# Nanobody mutants against a bacterial PIN domain-containing protein

Target, a bacterial PIN domain-containing protein: MVLVDTNVLIDVLEDDPQWAEWSVTRLRQLSAAHELAINPIVYAELSLAFEQVEELETVVSDLQLRFMEIPRAALFLAGKAFMRYRRKGGMKHNVLPDFFIGAHAAVAELPLLTRDTRRYRTYFPTVHVISPDA

Starting nanobody, numbered sequentially along the chain: EVQLVESGGGLVQPGGSLRLSCAASGNGFRWFVMSWVRQAPGKGLEWVATISPSGSSTDYVDSVKGRFTISRDNAKKSLYLQMNSLRAEDTAVYYCARVAFKNNEIDYRGQGTLVTVSS

Here is the predicted structure of the unmutated complex.
């Protein structure tokens, strides 16, 4: 099972000139050997690209994305990781989506497919991150 | 919920050209490998051409290489087949087909557009 970050899916939806081909290729390669998953945070962020929930649900179904609820242990860890971010001088006042996504991957012991690795490597160093820069 | 609608078929002389179009409904066209397949009268379905989601990679059955060109426009949710140097054996109903994400099987197909190559 591989947890998929929002940015990978958005790259394809918006036909990003730099990343869309990498993202769709990697998604297709991984789906051949693994089940792909999204969580509530990724789902909510994806919703910005659709006018109707049925449209998003069709994409989820057609790509056979597993919807995984975030375990309470991962929610707790997300809060703790955000506290460390704030202690290091982080300027954001709310827990960022990355902390929920990274904590989910850490607690559930899932590889994480993402294009942007910086926060995941800093705050969730045990997570196996699948990215363009390996 | 996904609908694929082909157009552009017709009667054409040998050596002529046609451009087929396929309009896809809904979101998500960009995710999928797309194909053209055809069915000649009294025959089974034959794969003709395939195009990657970005359009960067294409493949063709040997009998149409150099004559047919598959293309797509993801912003318009459209698939195209430019058919040049048409021959009588190209006479068929042409279908726009979506390839399933995981298993490379066709999961949706349109109603088709008839191409007749005849004098």
């Amino acid at each position: 099972m591989v947890l998929v970050d929002t940015n990978v899916l958005i790259d394809v939806l918006e036909d990003d000139p730099q990343w869309a081909e990498w993202s769709v290729t990697r998604l297709r390669q991984l789906s051949a050997a693994h089940e792909l998953a999204i969580n509530p945070i990724v789902y909510a962020e994806l919703s910005l690209a659709f006018e109707q929930v049925e449209e998003l649900e069709t994409v989820v179904s057609d790509l056979q994305l597993r919807f995984m609820e975030i375990p309470r242990a991962a929610l707790f860890l997300a809060g703790k990781a955000f506290m460390r971010y704030r202690r290091k001088g982080g300027m954001k006042h709310n827990v960022l989506p990355d902390f929920f996504i990274g904590a989910h991957a850490a607690v559930a012991e899932l590889p994480l497919l993402t294009r942007d690795t910086r926060r995941y490597r800093t705050y969730f160093p045990t997570v196996h991150v699948i990215s363009p820069d390996a | 919920e996904v609908q694929l609608v082909e157009s552009g078929g017709g009667l054409v002389q040998p050596g002529g050209s046609l451009r087929l179009s396929c309009a896809a409904s809904g979101n998500g066209f960009r995710w999928f490998v797309m194909s053209w397949v055809r069915q000649a009268p009294g025959k089974g379905l034959e794969w003709v051409a395939t195009i990657s989601p970005s359009g960067s990679s294409t493949d063709y059955v040997d009998s149409v290489k150099g004559r047919f060109t598959i293309s797509r426009d993801n912003a318009k949710k459209s698939l195209y087949l430019q058919m040049n140097s048409l021959r009588a054996e190209d006479t068929a109903v042409y279908y726009c087909a979506r390839v399933a994400f995981k298993n490379n099987e066709i999961d949706y197909r349109g109603q088709g557009t008839l191409v007749t190559v005849s004098s």

All structures and changes in binding described here are predictions rather than measurements.

## 1. F32R

In the starting nanobody, F32 of CDR1 rests against target D62. Replacing it with arginine is predicted to be deleterious, and the starting design remains the running best. The mutant has no reliable pose. Although arginine could pair with aspartate, that possibility apparently does not compensate for losing the aromatic ring.

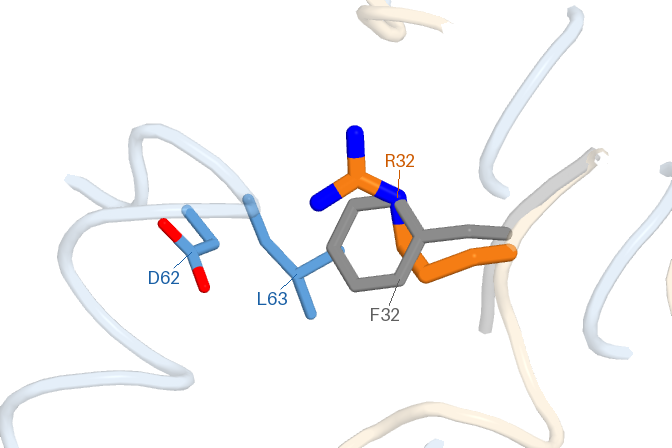
F32R laid onto the earlier design's pose near target D62 and L63, with the old side chain gray, the new one orange and target residues blue. Dashes in these pictures mark polar contacts in a single prediction; the text counts only contacts that most of the models share.

## 2. N27D

N27D places a negative charge at a CDR1 position that contacts target F50 and hydrogen-bonds to E55. The mutant is predicted to bind worse and is set aside. Its placement is uncertain, but repulsion between the new carboxylate and target E55 is a plausible cause.

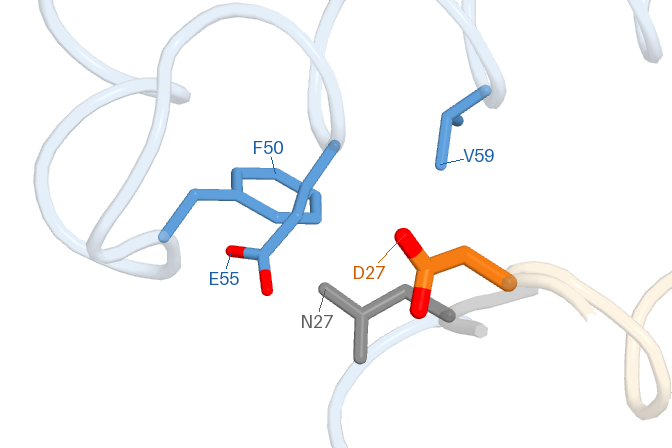
N27D with target F50, E55 and V59.

## 3. S54T

CDR2 residue S54, which touches and hydrogen-bonds to target E21, becomes threonine. The modelled interface improves, making this mutant the running best. T54 retains both interactions and also reaches target A20, suggesting that the added methyl group supplies useful packing. New hydrogen bonds from nanobody R30 and K102 to the target backbone, at L13 and S31 respectively, may also contribute.

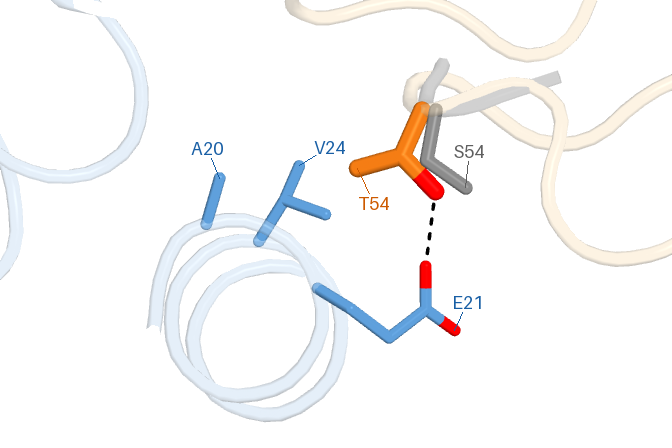
S54T with target A20, E21 and V24.

## 4. F32K

F32K substitutes lysine for the ring lying against target D62. Predicted binding is much worse, and the mutation is dropped. No dependable pose emerges. With both arginine and lysine disfavored, ring packing seems more valuable here than a charge complementary to the target's aspartate.

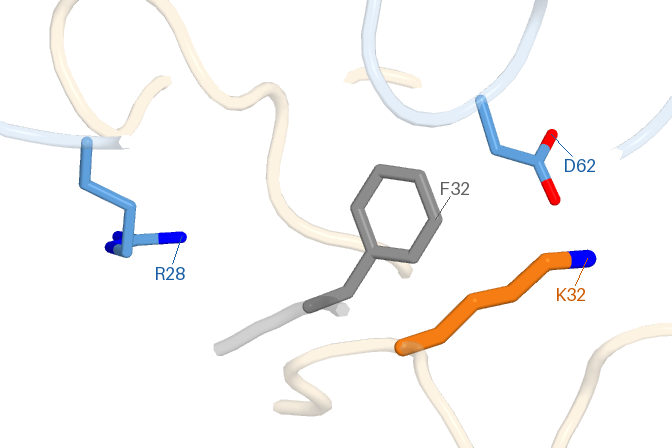
F32K with target R28 and D62.

## 5. G28P

G28 in CDR1, which only grazes target D62, is mutated to proline. The change is predicted to be strongly deleterious, so glycine stays. The complex cannot be modelled with confidence. Proline restricts the backbone and removes its amide hydrogen, either of which could distort the loop.

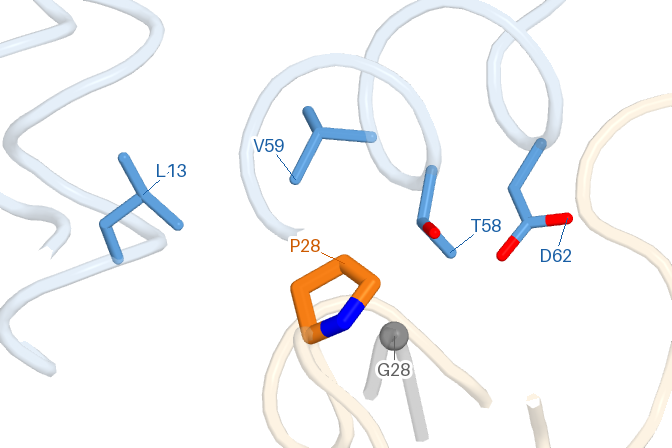
G28P with target L13, T58, V59 and D62.

## 6. W31I

W31I shrinks the CDR1 side chain that covers target L9, V12, L13, V59 and L63, a hydrophobic patch formed by helices. The mutant is predicted to bind far worse and is discarded. Its contacts are uncertain, but isoleucine, though hydrophobic, is probably too small to span the patch.

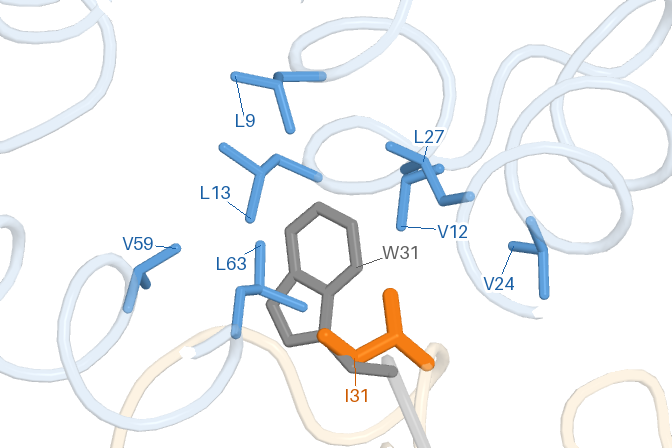
W31I with target L9, V12, L13, V59 and L63.

## 7. F101W

F101 of CDR3 lies against target L27, R28, S31 and L63, and is exchanged for tryptophan. The modelled interface improves markedly, and F101W joins S54T in the running best.

W101 preserves those contacts, extends to target V24, and hydrogen-bonds to S31 and the backbone of L63. The larger ring system, with its polar NH, likely suits a hydrophobic site bordered by polar groups. Nearby, nanobody N104 and the backbone of N103 gain hydrogen bonds to target R28.

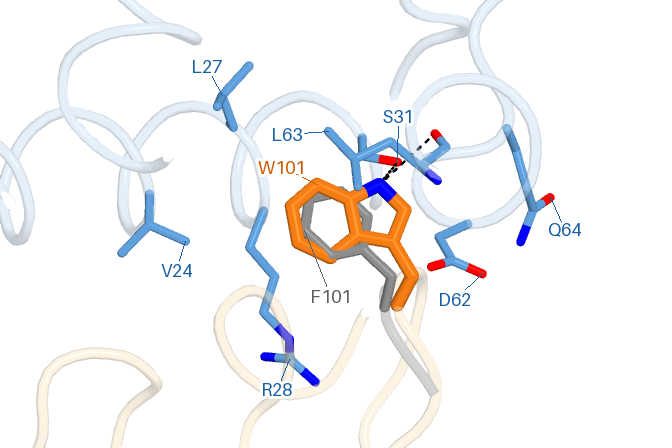
F101W with target V24, L27, R28, S31 and L63.

## 8. K102H

K102H alters a CDR3 lysine that contacts target S31 and Q64 and hydrogen-bonds to the S31 side chain and the backbones of S31 and H34. The modelled interface deteriorates, so lysine is retained. Histidine keeps the bond to the target's S31 backbone and adds one to Q64, but loses the others. Lysine's longer reach appears to serve this site better.

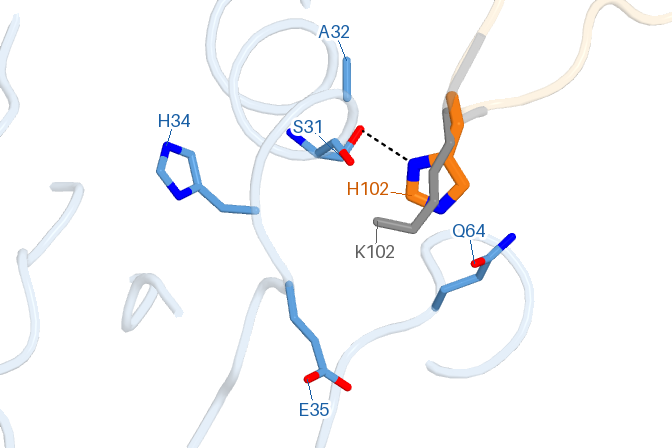
K102H with target S31, H34 and Q64.

## 9. W31I

W31I is now made in the design carrying W101, where nanobody W31 still covers target L9, V12, L13, V59 and L63. Again the mutation is predicted to be severely deleterious and is not kept. No reliable pose is obtained, and the larger CDR3 ring seems unable to make up for the missing CDR1 tryptophan.

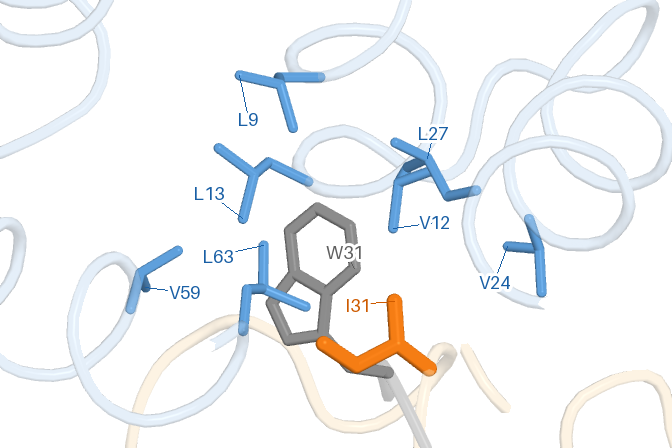
W31I with target L9, V12, L13, V24, L27, V59 and L63.

## 10. A100D

A100 in CDR3, whose backbone hydrogen-bonds to target R28, becomes aspartate. Predicted binding falls sharply, leaving the running best unchanged. The mutant cannot be placed confidently, so contacts offer no explanation. A larger, charged side chain may be costly to bury or may disturb the loop that presents W101.

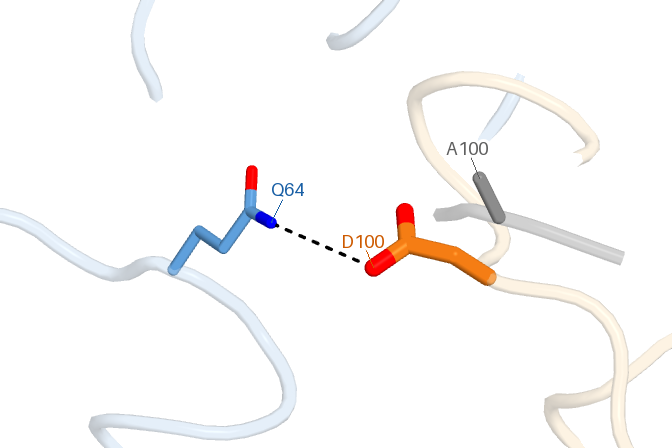
A100D with target Q64.

## 11. G28T

G28T adds a small polar side chain where the nanobody's glycine makes only marginal contact with target D62. The mutation is predicted to be beneficial and is carried forward with S54T and F101W.

T28 sits against target T58, V59 and D62 and hydrogen-bonds to D62, while nanobody N27 gains a bond to the backbone of target E55. Threonine probably fills space that glycine leaves empty, without the backbone constraints of proline.

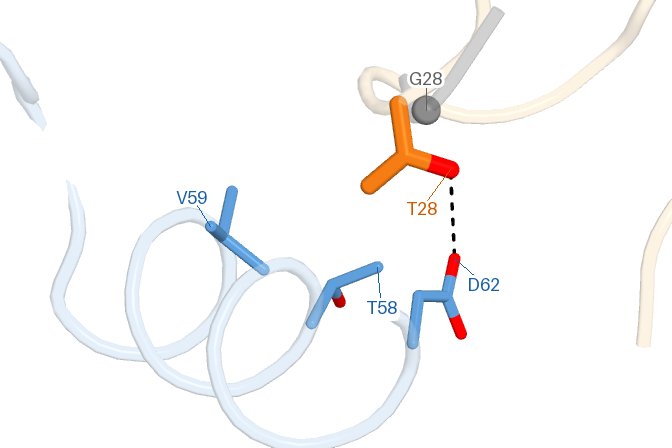
G28T with target T58, V59 and D62.

## 12. T54Y

Nanobody T54, which contacts target A20 and E21 and hydrogen-bonds to the latter, is replaced by tyrosine. The predicted effect is neutral, and threonine stays.

Y54 touches target V12, A20, E21 and V24, trading the E21 hydrogen bond for bonds to D15 and the V12 backbone. Nanobody R98 also forms a salt bridge with target D62. The lost bond or the cost of accommodating the ring may offset these gains.

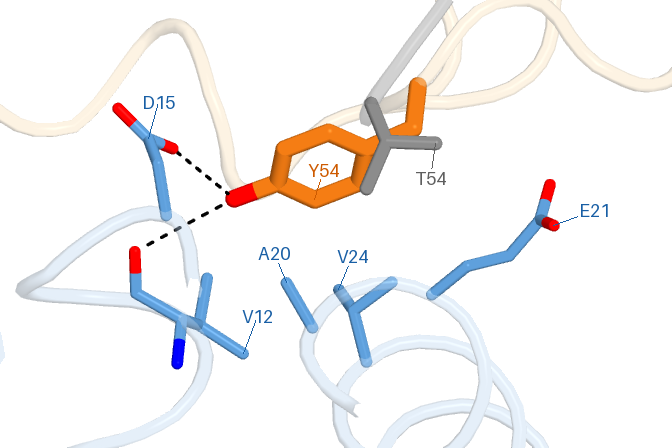
T54Y with target V12, D15, A20, E21 and V24.

## 13. R30S

R30S shortens a CDR1 residue that leans on target V12 and hydrogen-bonds to the backbone of L13. The modelled interface deteriorates, and the running best keeps arginine. Serine scarcely reaches target V12 and lacks the hydrogen bond, which suggests that this position needs a long side chain with a polar tip.

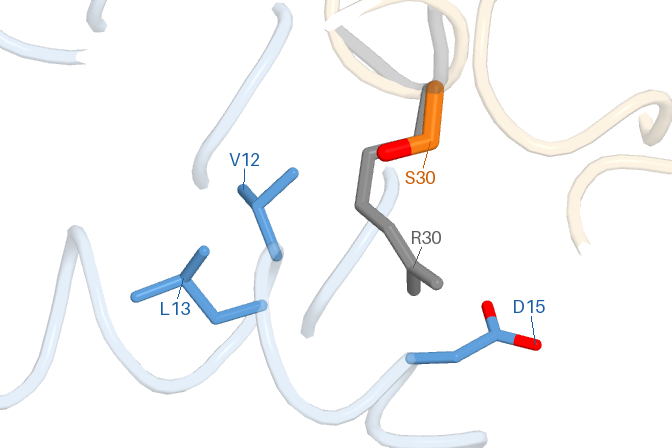
R30S with target V12, L13 and D15.

## 14. S56K

In CDR2, S56 hydrogen-bonds to target E21 and is mutated to lysine. The mutant is predicted to bind about as well as the running best and is not adopted. K56 lies along target E21 without forming a salt bridge and hydrogen-bonds to the backbone of P17, apparently an even exchange.

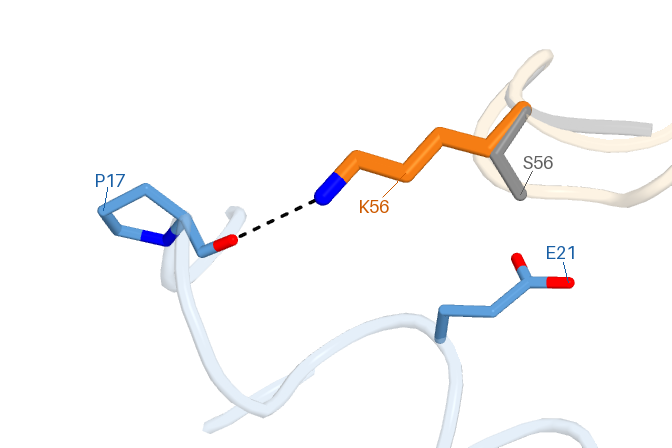
S56K with target P17 and E21.

## 15. W101F

W101F restores phenylalanine where the nanobody's tryptophan contacts target V24, L27, R28, S31 and L63 and hydrogen-bonds to S31 and the L63 backbone. The reversion is predicted to be deleterious, so W101 remains.

Phenylalanine loses the V24 contact and the hydrogen bonds, supporting the inference that tryptophan's size and polarity matter. A new bond from nanobody R30 to the target V12 backbone and a salt bridge from nanobody R98 to target D62 do not appear to compensate.

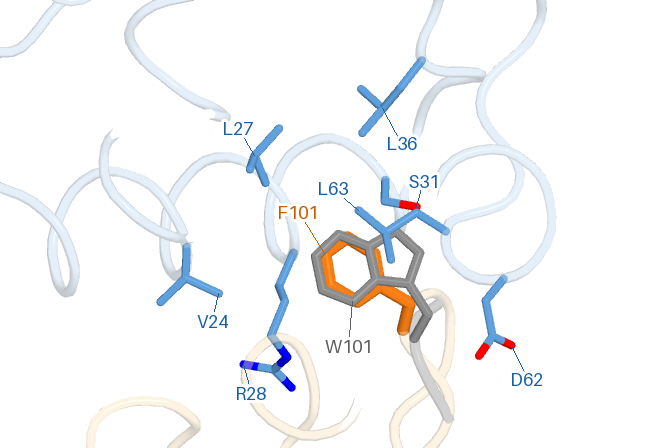
W101F with target V24, L27, R28, S31 and L63.

## Final design and target preferences

The best design combines G28T, S54T and F101W. Its interface is modelled with confidence, and it is predicted to bind far better than the starting nanobody.

Final sequence: EVQLVESGGGLVQPGGSLRLSCAASGNTFRWFVMSWVRQAPGKGLEWVATISPTGSSTDYVDSVKGRFTISRDNAKKSLYLQMNSLRAEDTAVYYCARVAWKNNEIDYRGQGTLVTVSS

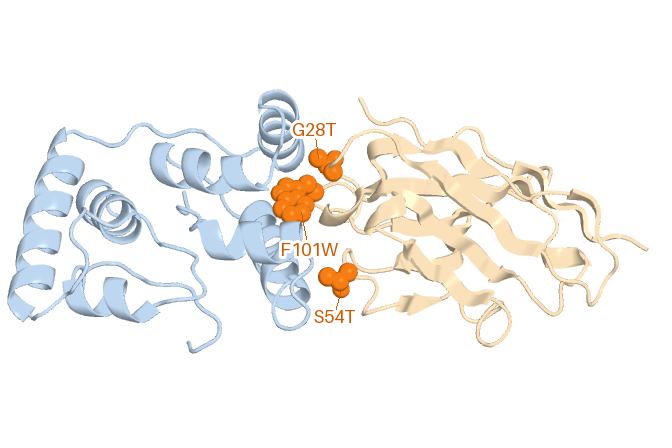
The final complex, with the target pale blue, the nanobody pale orange and the side chains introduced by G28T, S54T and F101W as orange spheres.

The predictions favor a binder with tryptophans at positions 31 and 101, the first covering the target's hydrophobic helical patch and the second combining packing with hydrogen bonds near target S31 and L63. Threonine suits binder positions 28 and 54, where it adds packing while hydrogen-bonding to target D62 and E21, respectively. The models also prefer phenylalanine at 32 and the long side chains of R30 and K102, which reach the target backbone.

Binder positions 54 and 56 tolerate tyrosine and lysine, respectively, without predicted gain. The predictions argue against shortening the side chains at 30, 31, 101 or 102, introducing proline at 28 or aspartate at 27 or 100, and replacing the ring at 32 with a positive charge, even beside the target's acidic D62.